# Shaping a minibinder against Soj

The target is the sporulation initiation inhibitor protein Soj from Bacteroidales, possibly just one domain of it. Its binding site combines largely hydrophobic strands, a glycine-rich loop and neighbouring helices bearing both nonpolar and charged side chains.

Target sequence: MSKAKVISVLNHKGGVGKTTTTINLGGALRQKGYKVLLIDLDGQANLTESLGFSAELPQTIYGAMKGEYDLPIYEHKDGLSVVPSCLDLSAVETELINEAGRELILAHLIKGQKEKFDYILIDCPPLAVAAHA

Starting minibinder, 71 residues: MTEEGREAFERILEKAEEAVENSDPELKKAYEAFKEEEEGKSVPPLSPEGEKLIAELLAEVLIGYARELNQ

Each variant is built on and compared with the template, meaning the best design so far. However plausible they seem, all structures and binding effects here are computed, not measured.

## The binder's third helix

I63Y+A66F is predicted to impair binding severely. In the template, binder Ile63 nestles against the target's Leu29, Lys32 and Tyr34, while binder Ala66 meets target Lys5 and Tyr119. The variant cannot be placed reliably, so crowding by the two aromatic rings is only a likely explanation.

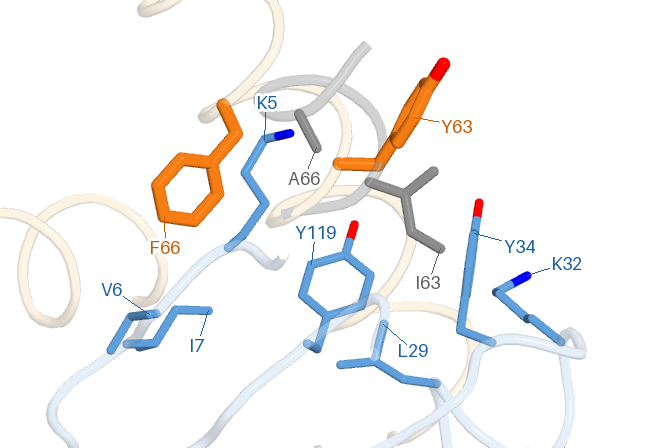
I63Y+A66F, with old side chains in gray, new ones in orange and target residues, including Lys5, Tyr34 and Tyr119, in blue. Only one of the repeated predictions is pictured each time, with dashes for its possible hydrogen bonds; the text goes by what most predictions agree on, which may be fewer bonds.

With A55S+L58W, the modelled interface deteriorates sharply. Binder Ala55 originally rests against target Asn24, and binder Leu58 grazes target Thr21 and Leu25. No dependable arrangement emerges for the variant. Light contact may not mean that there is room for tryptophan.

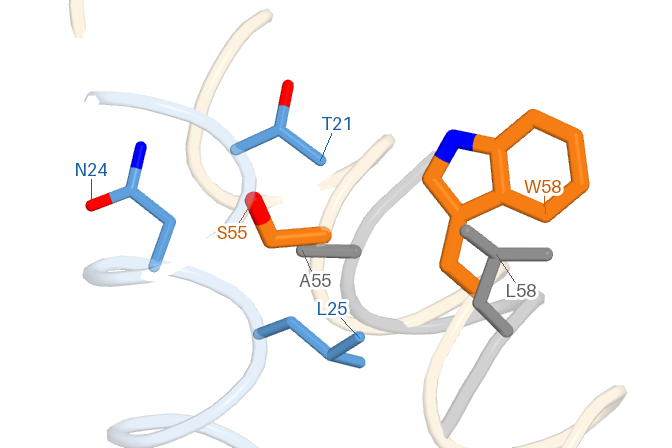
A55S+L58W beside target Thr21, Asn24 and Leu25.

## The target's first strand and adjoining loop

F9N+I63M is predicted to bind worse. Binder Phe9 lies along target residues Ile7 to Leu10, which the small, polar asparagine scarcely reaches, and binder Met63 lacks isoleucine's contact with target Leu29. The backbone hydrogen bond between binder Gly5 and target Ser8 also disappears. Either mutation could be responsible.

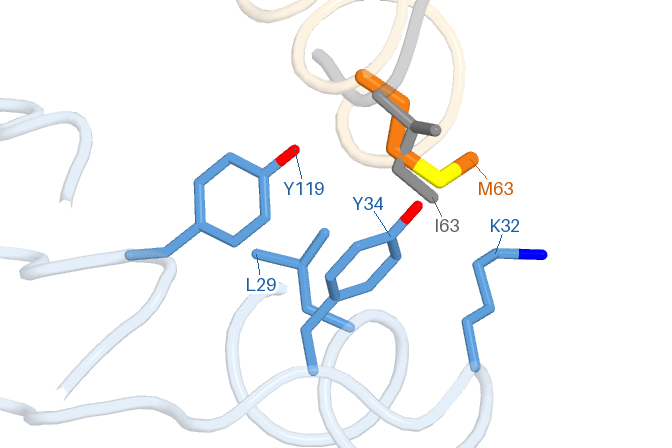
I63M among target Leu29, Lys32, Tyr34 and Tyr119.

G40Q makes the modelled interaction weaker. The binder's loop glycine only brushes target His12 and Lys13. Glutamine leans on Lys13, but the salt bridge from binder Glu4 to target Lys114 is lost. Perhaps glycine's flexibility helps the rest of the binder settle.

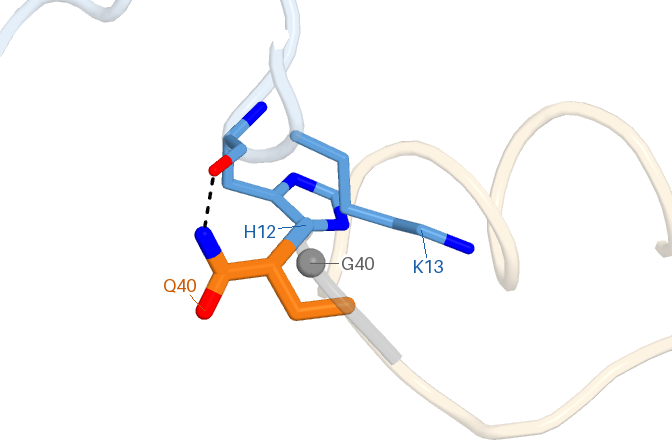
G40Q next to target His12 and Lys13.

R6H+E37L leaves predicted binding about the same, and the template stays. Binder His6 gives up arginine's salt bridge to target Glu103, while binder residue 37 remains at the fringe of the target loop. Some packing by binder Phe9 and Glu38 also goes, and the contacts do not explain why these losses cost so little.

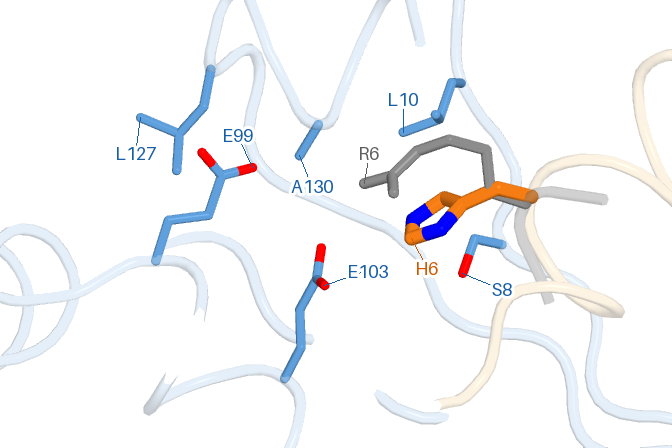
R6H with target Ser8, Leu10 and Glu103.

F9H is predicted to impair binding. Of phenylalanine's close contacts along the target strand, histidine keeps only Leu10, and binder Gly5 again loses its bond to target Ser8. A smaller, more polar ring seems a poor cover for this surface.

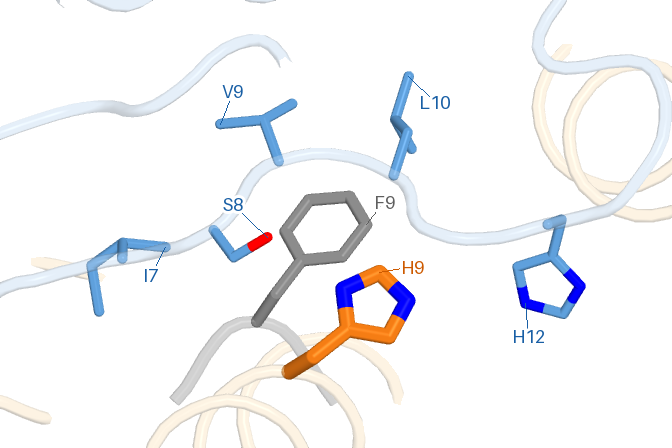
F9H alongside target Ile7, Ser8, Val9 and Leu10.

With F9W+E37Q, the modelled interface improves. Binder Trp9 covers the same stretch as phenylalanine and adds a hydrogen bond to the backbone of target Leu10, something its ring NH makes possible. Binder Gln37, like the glutamate before it, hardly engages the target. The contacts point to tryptophan, though the pair does not isolate it. Both mutations enter the template.

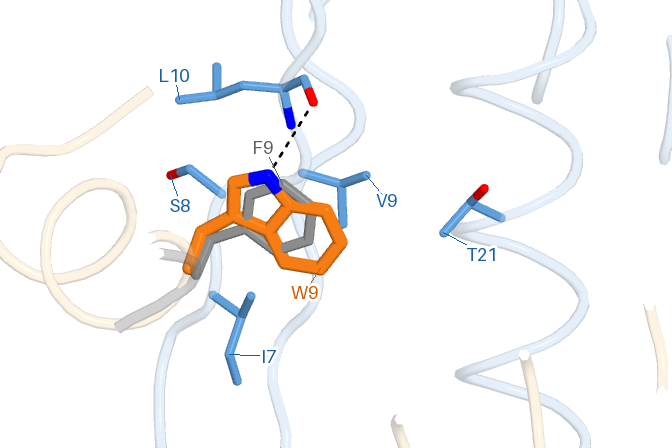
F9W with target Ile7 to Leu10 and Thr21.

## The strand's flanks and the binder's second helix

G5M+L62Q is predicted to bind far worse. In the template, binder Gly5 bonds to the backbone of target Ser8, and binder Leu62 sits among target Ile7, Leu29 and Tyr119. The variant has no trustworthy placement. Burying a polar amide in that hydrophobic patch is probably costly, although methionine may contribute.

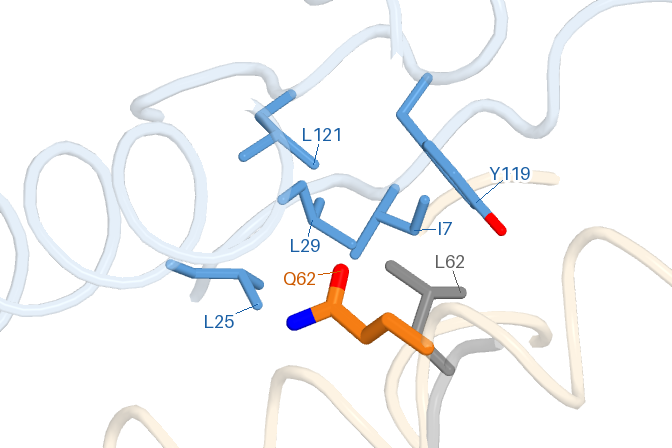
L62Q, laid onto the earlier design's pose, near target Ile7, Leu29 and Tyr119.

The modelled interaction gets weaker with T2S+G5E. Binder Thr2 touches target Leu106 and Ala107 and bonds through its backbone to target Ser8, whereas serine holds no lasting contact. Binder Glu5 meets target Val6 but lacks glycine's backbone bond, and binder Glu4 lets go of target Val6 and Lys114. The binder's N-terminal end appears to loosen.

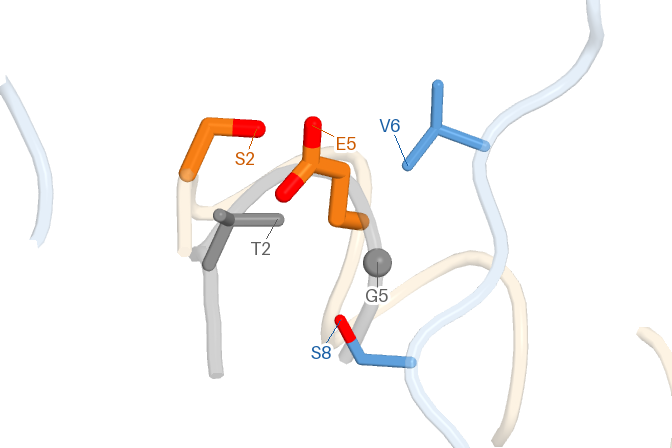
T2S+G5E near target Val6 and Ser8, with the old binder laid onto the new pose.

E38Q is predicted to improve binding. Binder Gln38 retains glutamate's contact with target Asn11 and its backbone bond to target His12, and adds a hydrogen bond to the backbone of target Leu10. An amide can donate to a backbone carbonyl where a carboxylate cannot, which plausibly explains the gain. Binder Gln37 also engages target Val16, and binder Glu60 regains a salt bridge to target Lys32. This variant becomes the template.

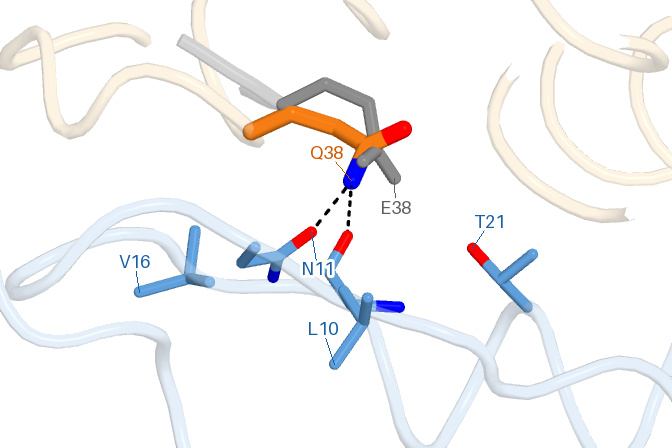
E38Q with target Leu10, Asn11, Val16 and Thr21.

The modelled interface deteriorates with T2I+L62I. Binder Ile2 picks up target Leu41 and Glu103 while leaving Ala107, and binder Ile62 trades target Leu29 for Leu25. The salt bridges from binder Glu4 and Arg6 to target Lys114 and Glu103 both vanish, so the new contacts may come at the expense of more useful ones.

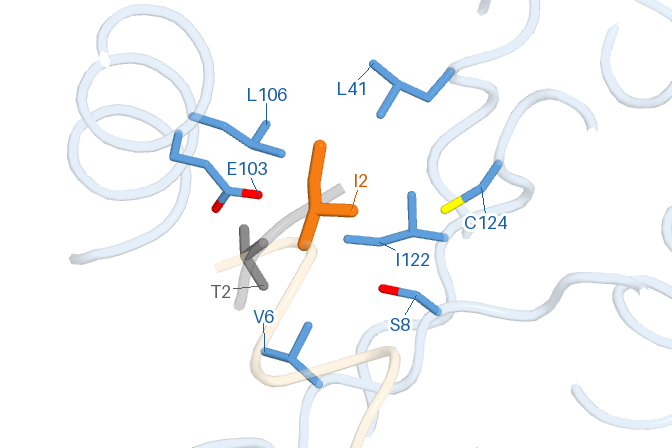
T2I among target Ser8, Leu41, Glu103 and Leu106.

## The hydrophobic face and its rim

I63V has no appreciable effect on predicted binding, so the template is unchanged. The shorter valine keeps target Tyr34 but loses Leu29 and Lys32. Binder Glu56 drops its salt bridge to that lysine, while binder Ala59 and Glu60 close against it, possibly compensating.

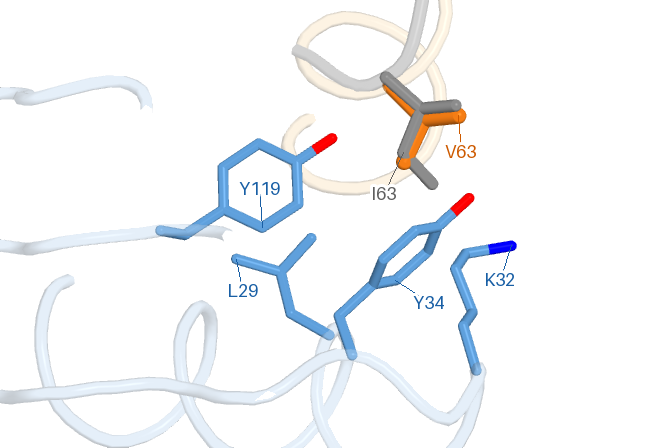
I63V beside target Leu29, Lys32 and Tyr34.

G5Y+Q37M is predicted to bind about as well as the template and is not kept. Binder Tyr5 preserves the backbone bond to target Ser8 and reaches target Val6, Ile7 and Ile122, but binder Thr2 and Glu4 lose contacts, perhaps cancelling the benefit. Binder Met37 holds target Val16 as glutamine does. Position 5 can evidently accommodate bulk.

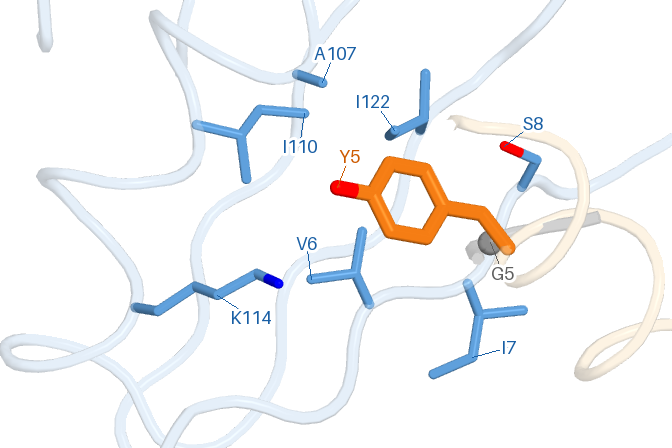
G5Y with target Val6, Ile7, Ser8 and Ile122.

W9Y makes the modelled interaction much weaker. Tyrosine still spans target Ile7 to Leu10, but the hydrogen bond to the Leu10 backbone is gone, along with polar contacts from binder Thr2, Arg6 and Gln37. Tryptophan's shape and the position of its donor seem to matter beyond simply being aromatic.

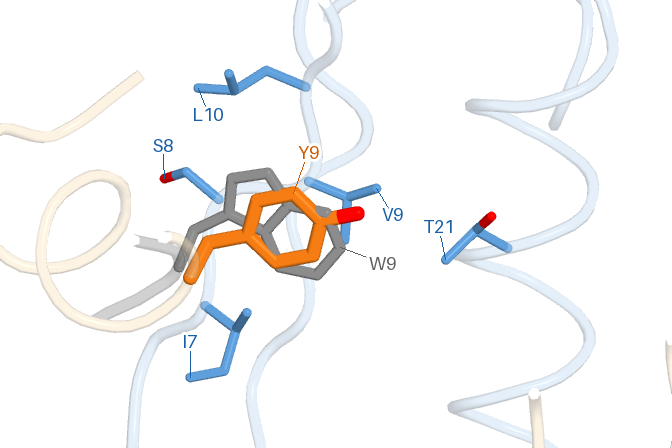
W9Y along target Ile7 to Leu10, with Thr21.

I63V+N70D is predicted to bind better. Binder Val63 again keeps only target Tyr34, and the salt bridge from binder Glu56 is again lost. Where binder Asn70 merely skims target Ser2, the negatively charged Asp70 forms a salt bridge with target Lys5. Since I63V alone is neutral on the same template, N70D probably supplies the gain. Both are carried forward.

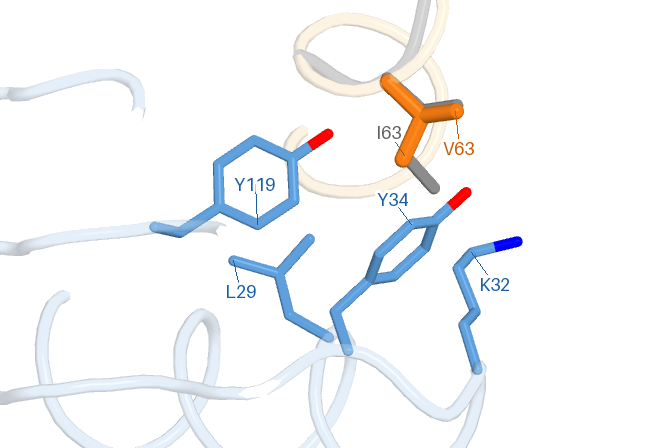
I63V with target Leu29, Lys32, Tyr34 and Tyr119.

With G5E+W9F, the modelled interface deteriorates greatly. Binder Glu5 gains target Val6 and a salt bridge to Lys114 but lacks the backbone bond to Ser8. Binder Phe9 touches target Ile7, Val9 and Thr21, giving up Ser8 and Leu10, hydrogen bond included. The new charge pair apparently cannot replace a grip on the strand's backbone, though the two mutations' shares are unresolved.

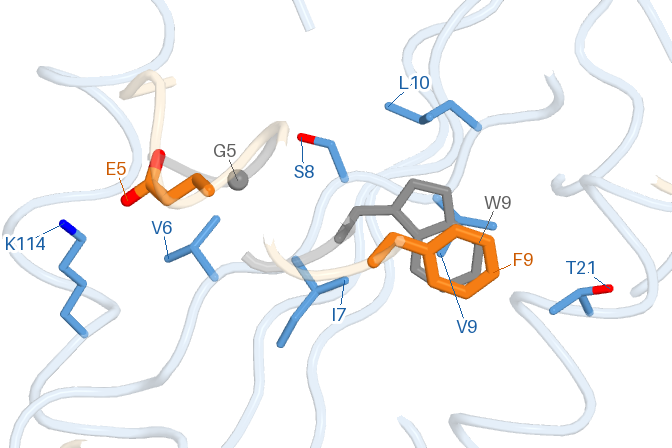
G5E+W9F near target Val6, Ser8, Leu10 and Lys114.

L58P is predicted to impair binding drastically. Binder Leu58 has only glancing contact with target Thr21 and Leu25, and the variant yields no reliable complex to inspect. Proline lacks the backbone NH that a helix needs, so it probably distorts the binder's third helix.

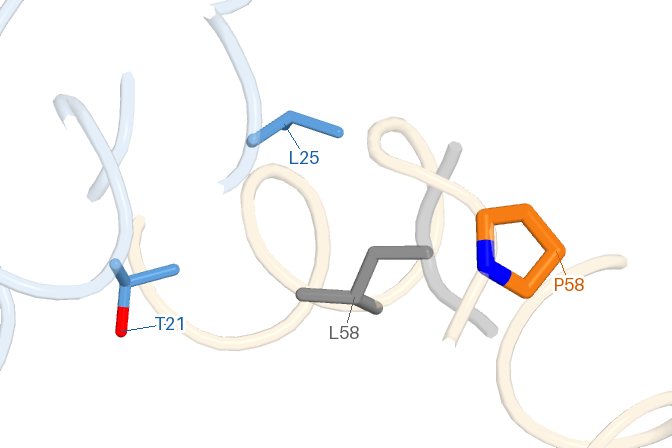
L58P, laid onto the earlier design's pose, beside target Thr21 and Leu25.

## The whole interface

The best design carries F9W+E37Q+E38Q+I63V+N70D and is predicted to bind far better than the starting minibinder.

Final sequence: MTEEGREAWERILEKAEEAVENSDPELKKAYEAFKEQQEGKSVPPLSPEGEKLIAELLAEVLVGYARELDQ

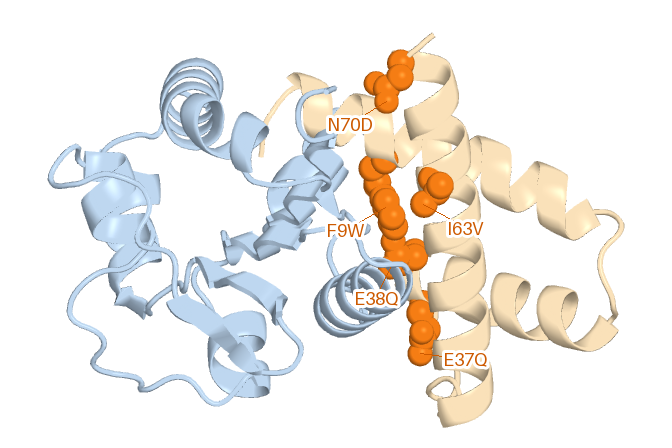
The final complex, with the target in pale blue, the binder in pale orange and side chains that differ from the start as orange spheres.

The predictions favor a binder that covers the target's first strand while hydrogen bonding to its backbone. Tryptophan at binder position 9 does both, glutamine at 38 offers another bond to target Leu10, and the backbone at binder position 5 pairs with target Ser8. Binder position 37 holds target Val16 partly through its backbone and appears to accept glutamine or methionine.

On the binder's third helix, the favored pattern is leucine at 62, isoleucine or valine at 63, small residues at 55 and 66, and aspartate at 70 facing target Lys5. The evidence for 55, 62 and 66 comes only from paired mutations, as does that for keeping threonine at 2 and avoiding glutamate at 5.

Single mutations argue more directly against histidine or tyrosine at binder position 9, glutamine in place of glycine at 40, and proline at 58. Across this site, the predictions favor well-placed hydrogen bonds and charges that preserve the main hydrophobic contacts over extra bulk that displaces its neighbours.